# A minibinder for a GntR-family transcriptional regulator

The target was a GntR-family transcriptional regulator from Bacillota, possibly a single domain of it: MIVTIDFNSDEAIYIQLRNQIILGIATSEIREGDNLPSVRELAENIGINMHTVNKAYTILKQEGFVKLDRRRGAVIALDYDKIAAIAELKSQMRVILAQAICKDISCEEIHELMDSIMREFSSDSR

The starting design was a 65-residue minibinder: GPSSSGWFRVRTTGTPIARYRHLIADLADLDYIDPSQLDSPEALRDYEGLKAFREAAEAELAALQ

Computed backbone of the complex, before any changes:
């Protein structure tokens, strides 16, 4: 898996790292039971403080993507409440879709975009 | 397995100025910590270490401008 960090972006580094790991899970580049690098190793490879990596791993744990184990470090583990996850997704999508509608993106165009993105996350990656 | 870090690659882009700006911004939370309220030597040491790191990054950023 390749983690890409863009320091020119306005997006906080810990958010970029979180997003890259979630995308890696969704595309099956990393899977449940896989170890993430140690906080120290990843911080050294990116060139950031361990505090920033700890923030990303803590958020991933809180969101149900990672377990933090004293001996094994950070492990991909999907532990979530699906009903709560759907409610949260709906809350976020409401604003995204409102912006799209305000900019004259049609319902048909929205469905096409969603289908295209979801194809990236298939187990076959097609 | 113990080999997970061997398949994990990092690619970074950005100017040195942008890198230091992010390093500083990542530690903005320190401005909201009152060090007199930290009740353990470990917490105070961790706070001071992060503050020193941010000050070093600020010095590097200043040197690039």
């Amino acid at each position: 898996m390749i983690v890409t960090i863009d320091f020119n972006s306005d997006e906080a580094i810990y958010i970029q790292l979180r997003n890259q790991i979630i995308l890696g899970i969704a595309t099956s580049e990393i899977r449940e039971g896989d170890n993430l690098p140690s906080v120290r190793e990843l911080a050294e490879n990116i060139g950031i403080n361990m505090h920033t990596v700890n923030k990303a791993y803590t958020i991933l744990k809180q969101e149900g993507f990672v377990k933090l184990d004293r001996r094994r470090g950070a492990v991909i583990a999907l532990d979530y409440d699906k009903i709560a996850a759907i409610a949260e997704l709906k809350s976020q999508m409401r604003v995204i879709l409102a912006q799209a509608i305000c900019k004259d993106i049609s319902c048909e165009e929205i469905h096409e975009l969603m289908d295209s993105i979801m194809r990236e996350f298939s187990s076959d990656s097609r | 397995g113990p080999s997970s870090s061997g398949w994990f690659r990092v690619r970074t882009t950005g100017t040195p100025i942008a890198r230091y700006r992010h390093l500083i911004a990542d530690l903005a939370d320190l401005d909201y910590i009152d060090p007199s309220q930290l009740d353990s030597p470990e917490a105070l040491r961790d706070y001071e270490g992060l503050k020193a790191f941010r000050e070093a990054a600020e010095a590097e950023l200043a040197a690039l401008q």

In the starting model, binder residues 7 to 13 ran alongside the target's N-terminal strand, joined to it by backbone hydrogen bonds. The loop before them lay near target N35, P37 and E41. The binder's first helix covered target F7 and I13 and continued to target H51, T52 and K55, while its second helix met target N49 and H51.

All structures here were modeled, so every effect on binding is a prediction and none is a measurement. Each variant was compared with the parent sequence, meaning the best design up to that point, and replaced it only if computed binding improved. Mutations always refer to the binder.

## The leading loop, the strand and the first helix

The first variant, S5->R, replaced a loop serine that rested on target P37 and hydrogen-bonded to target E41. Computed binding stayed about level, and the starting design remained the parent sequence. The arginine found no lasting partner, which suggests that the serine's contacts had contributed little.

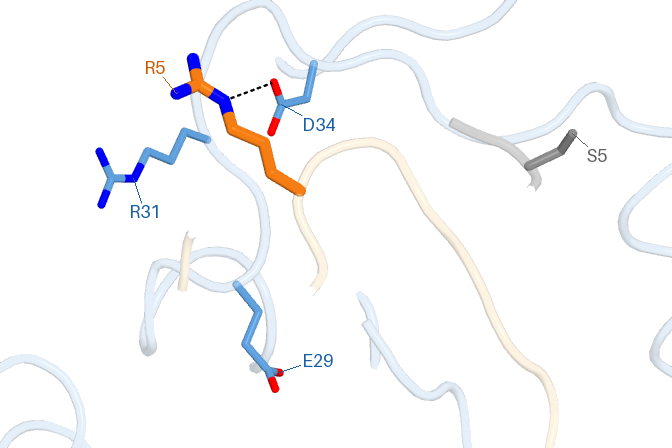
S5->R near target E29, R31 and D34, with the old binder laid onto the new pose, the old side chain in gray, the new one in orange and target residues in blue. Each close-up shows one of several predicted models, with close polar atoms joined by dashes; the discussion ignores those that don't recur across predictions.

D26->A removed a first-helix aspartate that lay against target T52 and hydrogen-bonded to it, while its backbone bonded to target K55. The mutation was predicted to destabilize the complex and was dropped. Alanine still touched target T52, but both hydrogen bonds were gone, so nonpolar contact alone seemed insufficient here.

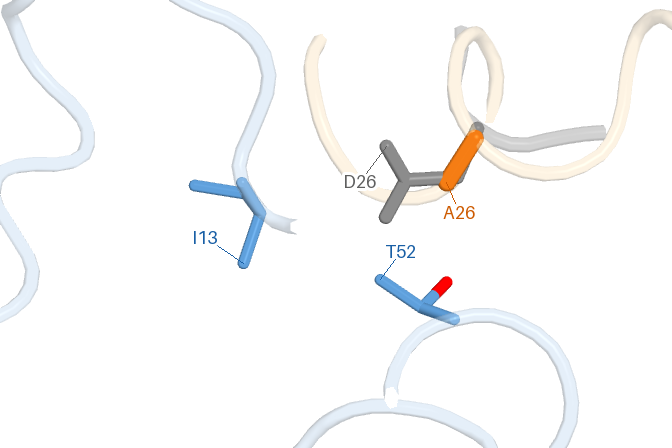
D26->A with target I13 and T52.

In the binder's strand, T12->V changed a threonine lying against target F7 and I46. Computed binding hardly moved, and the threonine stayed. Valine, which has nearly the same shape, kept the same neighbors. Fit probably mattered more at this spot than the hydroxyl did.

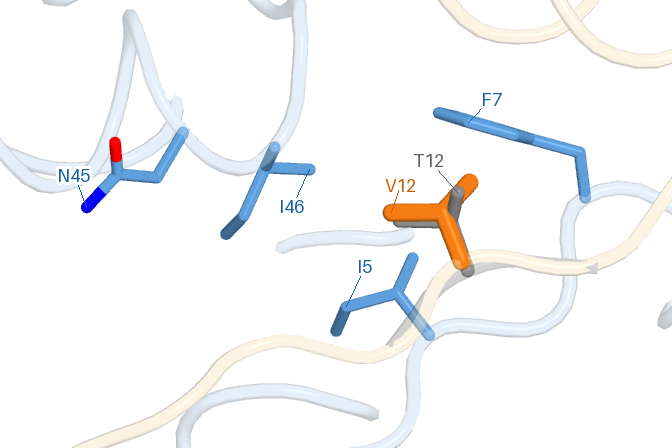
T12->V among target I5, F7, N45 and I46.

W7->K exchanged a tryptophan just before the strand, which paired with the backbone of target M1 and leaned on target M1 and I30. This was predicted to stabilize the complex, and the variant became the parent sequence. Lysine kept the backbone pairing and formed a salt bridge with target D34, while binder F8 gained contact with target I30 and lost it with target L42. A positive charge beside the acidic residue probably served better than a large ring.

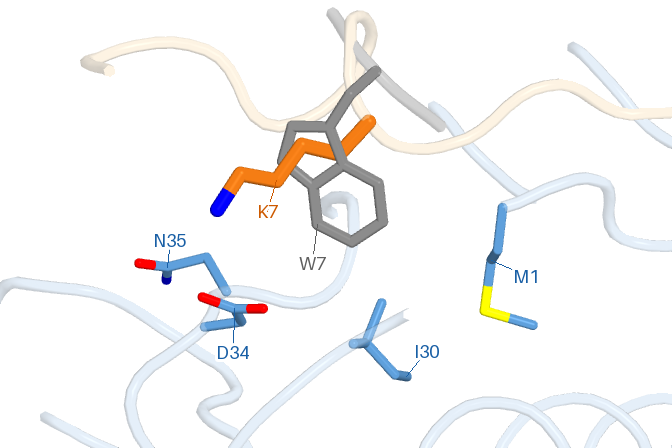
W7->K with target M1, I30, D34 and N35.

## Around target F7, N35 and H51

A18->I enlarged a first-helix alanine that sat against target F7. Computed binding fell sharply, and the mutation was discarded. The binder could no longer be placed reliably on the target, leaving no contacts to interpret. One plausible cause is that a branched side chain did not fit where a methyl group had met the ring.

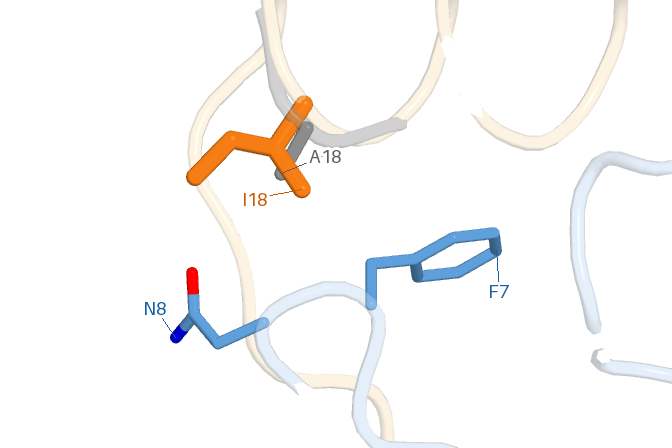
A18->I beside target F7 and N8.

Farther along that helix, L27->Q put an amide in place of a leucine resting on target H51. Computed binding went down, so the leucine was retained. Glutamine only grazed target N49, H51 and T52, although binder F53 picked up target I48. The histidine ring probably favored a nonpolar neighbor at this position.

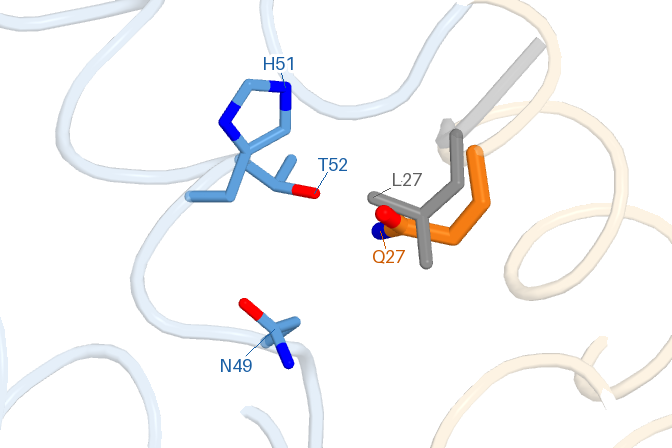
L27->Q near target N49, H51 and T52.

S4->A altered a loop serine that, in this parent sequence, touched target N35. The predicted stability of the complex was essentially unchanged, and the mutation was not kept. Alanine made no persistent contact, while binder S3 gained a hydrogen bond to target E41. This end of the chain seemed able to trade one light contact for another.

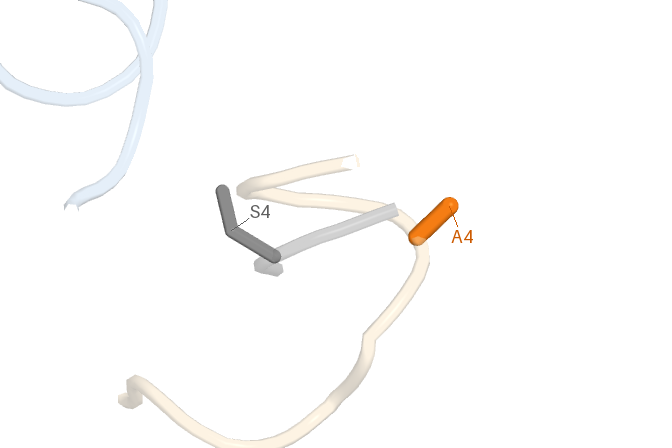
S4->A, with the old binder laid onto the new pose and no target residue close enough to draw.

In the second helix, L50->W replaced a leucine that lay on target H51. Computed binding held steady, leaving the parent sequence in place. Tryptophan touched target N49 and H51 and hydrogen-bonded to the asparagine. New contacts also appeared between binder D26, L27 and F53 and target I13, N49 and I48, respectively. The contacts do not explain the lack of gain, a reminder that a fuller interface need not be a better one.

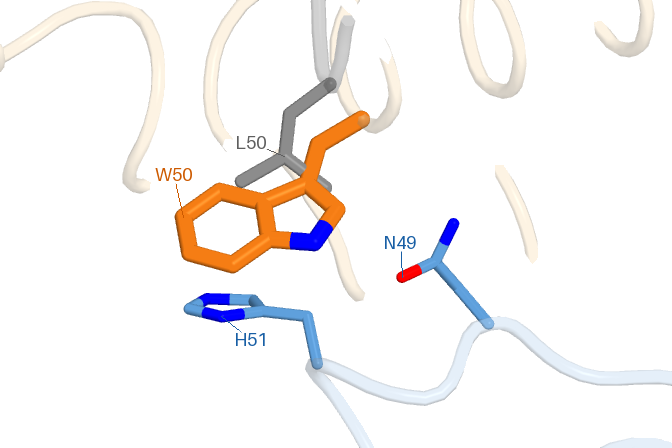
L50->W with target N49 and H51.

R19->H shortened a first-helix arginine that lay against target F7 and hydrogen-bonded to the backbone of target I46. It was predicted to destabilize the complex severely and was set aside. No dependable binding arrangement emerged. Histidine may have been too short to lie along target F7 and also reach the backbone beyond, though that remains a guess.

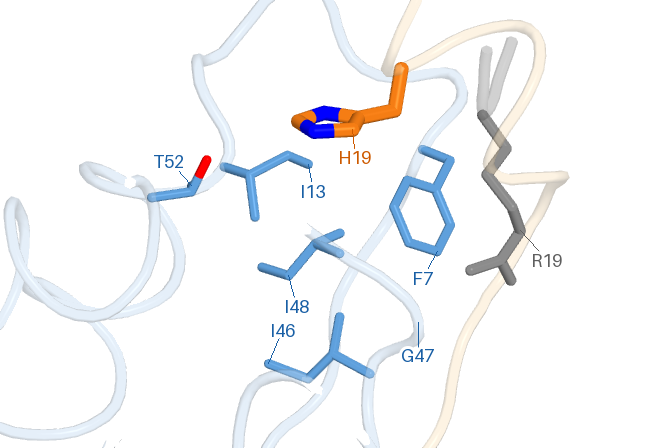
R19->H near target F7, I13, I46, G47, I48 and T52.

One helical turn away, H22->L replaced a histidine that touched target F7 and I13 and hydrogen-bonded to the backbone of target F7 and S9. Computed binding declined, and the histidine stayed. Leucine preserved the nonpolar contacts but could not supply the hydrogen bonds. Other contacts formed nearby, but binder T15, A18 and D26 lost contacts with target N8, F7 and T52, respectively. The histidine's polar ring probably helped hold the helix in position.

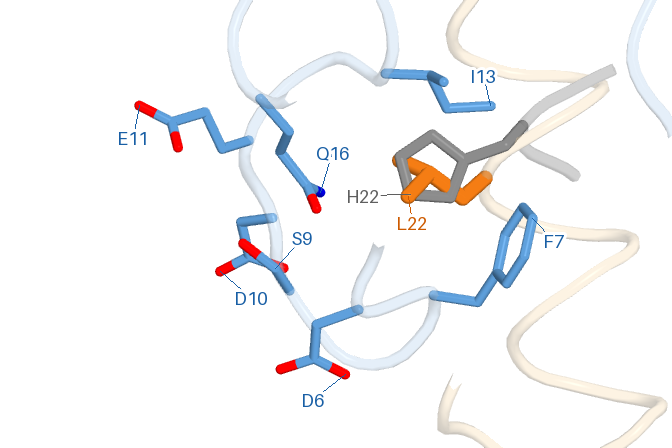
H22->L beside target F7, S9 and I13 and their neighbors.

## The target's N49 to K55 surface and the strand edge

F53->N changed a second-helix phenylalanine that rested on target N49. Computed binding went up, and this variant, now carrying K7 and N53, became the parent sequence. The new asparagine hydrogen-bonded to target N49. An amide can both donate and accept hydrogen bonds, which probably suited this polar partner better than a phenyl ring did.

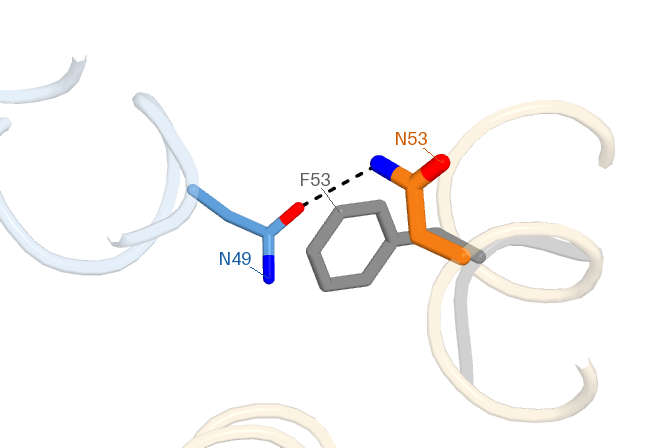
F53->N facing target N49.

R11->Y/N53->D combined two mutations. Binder R11 had paired through its backbone with target V3 and I5, and binder N53 had bonded to target N49. Together they were predicted to destabilize the complex, and neither was kept. Tyrosine maintained the pairing and added contact with target I2, and aspartate still bonded to target N49. The contacts do not account for the decline, and neither mutation could be singled out.

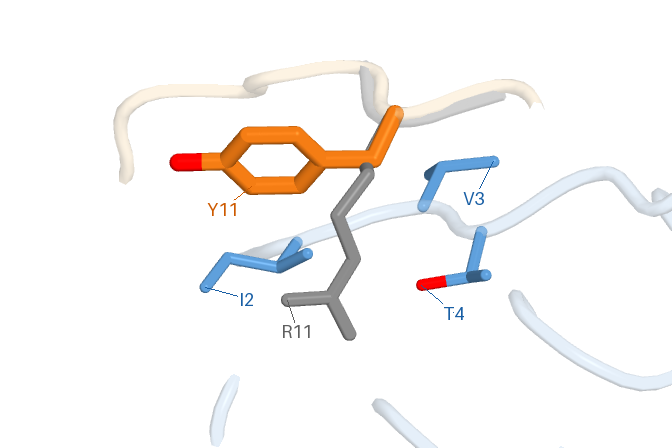
R11->Y with target I2, V3 and T4.

D26->A was then tried in the current parent sequence, where the aspartate again touched and hydrogen-bonded to target T52. This time computed binding dropped steeply, and the variant was rejected. Alanine merely brushed target H51 and T52, and the hydrogen bonds from binder D29 to target H51 and from binder N53 to target N49 vanished too. The aspartate appeared to support neighboring polar contacts as well as its own.

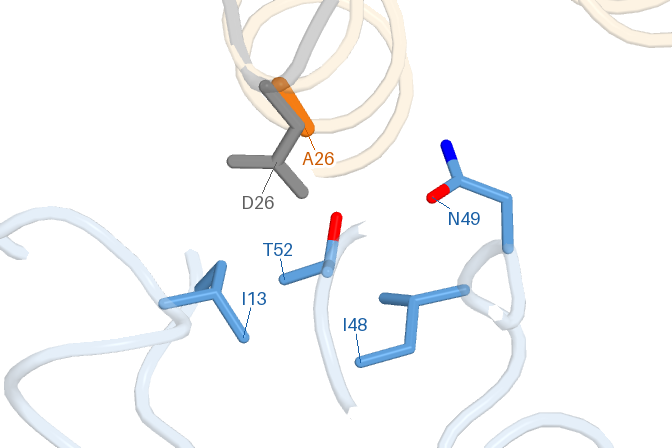
D26->A near target I13, I48, N49 and T52.

## The leading loop and both helices

S5->L/L50->A changed a loop serine that by now had no regular contact with the target, along with the leucine lying on target H51. The pair was predicted to stabilize the complex, and both mutations entered the parent sequence. Binder L5 settled against target P37, E41 and N45, while A50 only skimmed target N49. Binder L27 gained target N49, binder D29 and L30 came to rest on target H51, and binder L23 lost target I48. The new leucine may have anchored the loop, and the alanine may have let the first helix settle closer, but their contributions were not separated.

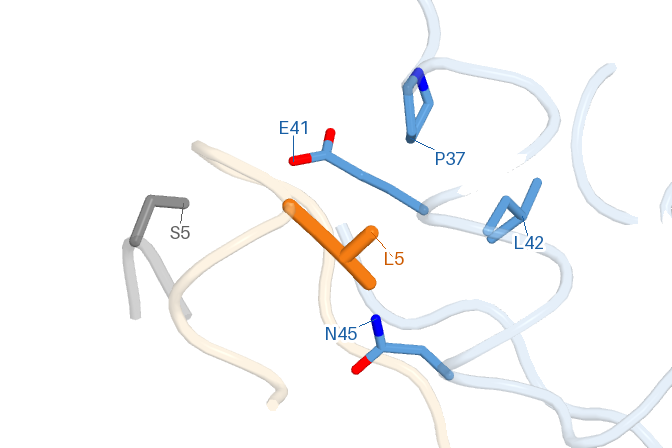
S5->L with target P37, E41, L42 and N45, the old binder laid onto the new pose.

K7->R swapped the lysine that paired with the backbone of target M1, touched target I30 and formed a salt bridge with target D34. Computed binding was much the same, so lysine remained. Arginine kept the pairing and the salt bridge, exchanging the target I30 contact for a hydrogen bond to the backbone of target E29. The positive charge common to both was probably the useful feature.

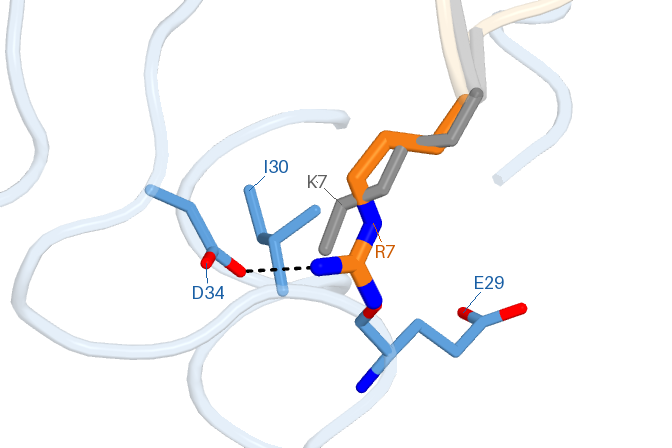
K7->R with target E29, I30 and D34.

R19->Y replaced the arginine whose contact in this parent sequence was with target F7. The mutation was predicted neither to stabilize nor to destabilize the complex appreciably, and was not adopted. Tyrosine lay against target F7 and G47 and hydrogen-bonded to the glycine's backbone. A positive charge therefore seemed dispensable. Arginine and tyrosine both reach farther than histidine, which may explain the contrast, although histidine was tried in an earlier parent sequence.

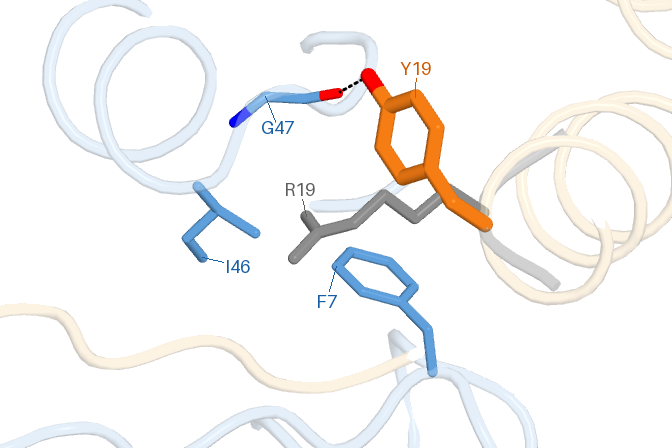
R19->Y with target F7, I46 and G47.

T15->G/A50->R altered a loop threonine whose backbone bonded to target N8 and the alanine that skimmed target N49. Computed binding went down a long way, and both mutations were discarded. Glycine made only faint contact with target N8. Arginine lay on target H51 and hydrogen-bonded to it, but binder D29 lost its hold on that histidine and binder D26 lost its backbone bond to target K55. A looser loop or competition for the histidine could be responsible. Bulk alone was an unlikely cause, since tryptophan had been tolerated at position 50.

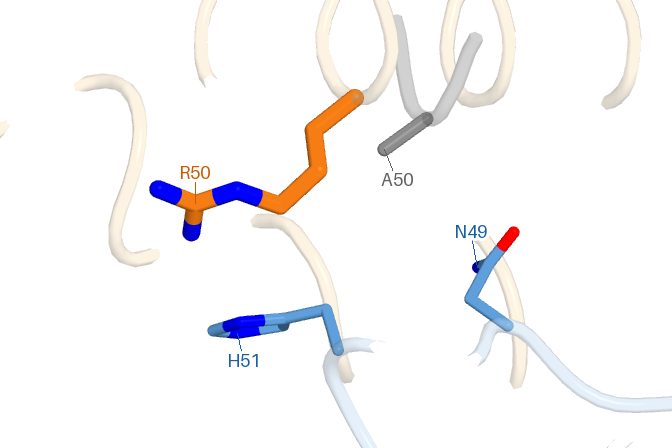
A50->R beside target N49 and H51.

D26->Y/L30->R changed two first-helix residues. The aspartate had touched target I13 and T52 and hydrogen-bonded to target T52 and, through its backbone, K55; the leucine had rested on target H51. A large destabilization was predicted, and the parent sequence stood. The modeled complex was too uncertain to read. Losing the aspartate fit the earlier alanine results, but an arginine near target K55 could also have been unfavorable.

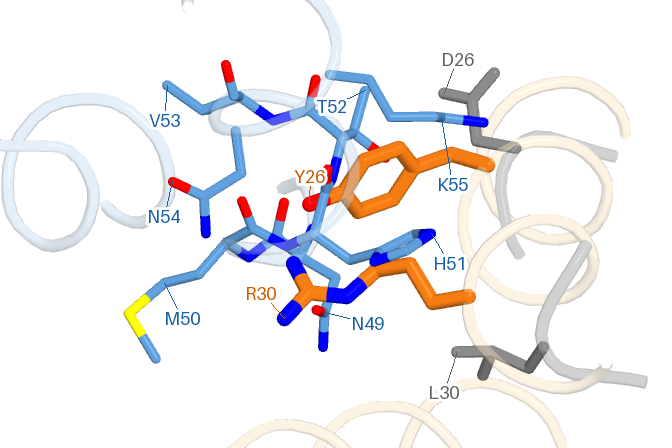
D26->Y/L30->R near target N49 through K55, with the variant laid onto the earlier design's pose.

T12->M/D26->N replaced the strand threonine lying on target F7 and I46 and the same aspartate beside target I13, T52 and K55. Computed binding plunged, and the variant was not carried forward. It gave no trustworthy placement on the target. Methionine may have crowded a spot that accepted valine, or neutralizing the aspartate may have weakened its polar interactions; the pair could not distinguish these explanations.

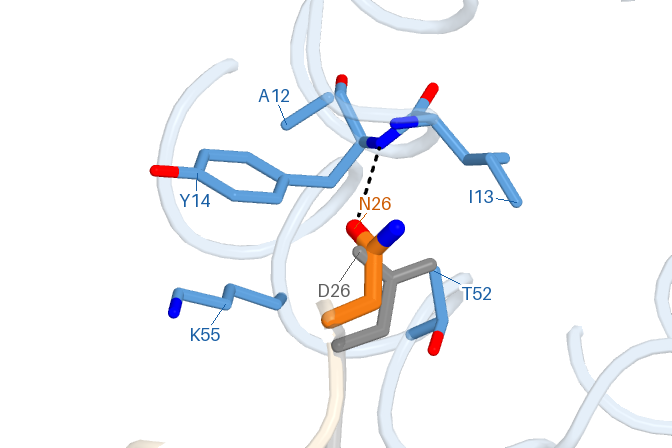
D26->N near target A12, I13, Y14, T52 and K55.

## The whole interface

The best design carried S5->L/W7->K/L50->A/F53->N, and its computed binding was far above that of the starting design, with a confidently modeled interface.

Its sequence was: GPSSLGKFRVRTTGTPIARYRHLIADLADLDYIDPSQLDSPEALRDYEGAKANREAAEAELAALQ

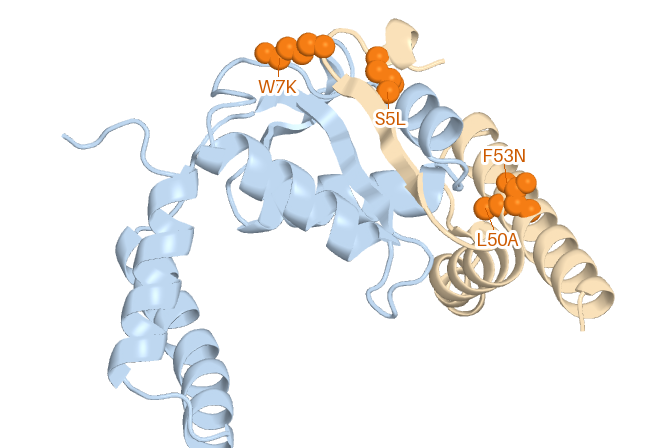
The whole final complex, with the target in pale blue, the binder in pale orange and the side chains that differ from the start as orange spheres.

The predictions favored a binder that paired its backbone with target M1, V3, I5 and F7, here through positions 7, 9, 11 and 13. Binder F8 and V10 supplied nonpolar contacts alongside, though neither was varied. Position 7 favored lysine or arginine facing target D34. Leucine at position 5, against target P37, E41 and N45, was favored in combination with alanine at 50.

Around target F7, the predictions favored close fit: threonine or valine at binder position 12, alanine at 18, long arginine or tyrosine at 19, and histidine at 22 to bond with the target backbone. Isoleucine at 18, histidine at 19 and leucine at 22 all lowered computed binding.

Along target N49 to K55, they favored aspartate at binder position 26 for target T52, leucine at 27 against target H51, and asparagine at 53 for target N49. Binder D29 added a salt bridge with target K55. The predictions argued against making position 27 polar and, most consistently, against replacing D26: every variant lacking it had lower computed binding, although only alanine was tried there on its own.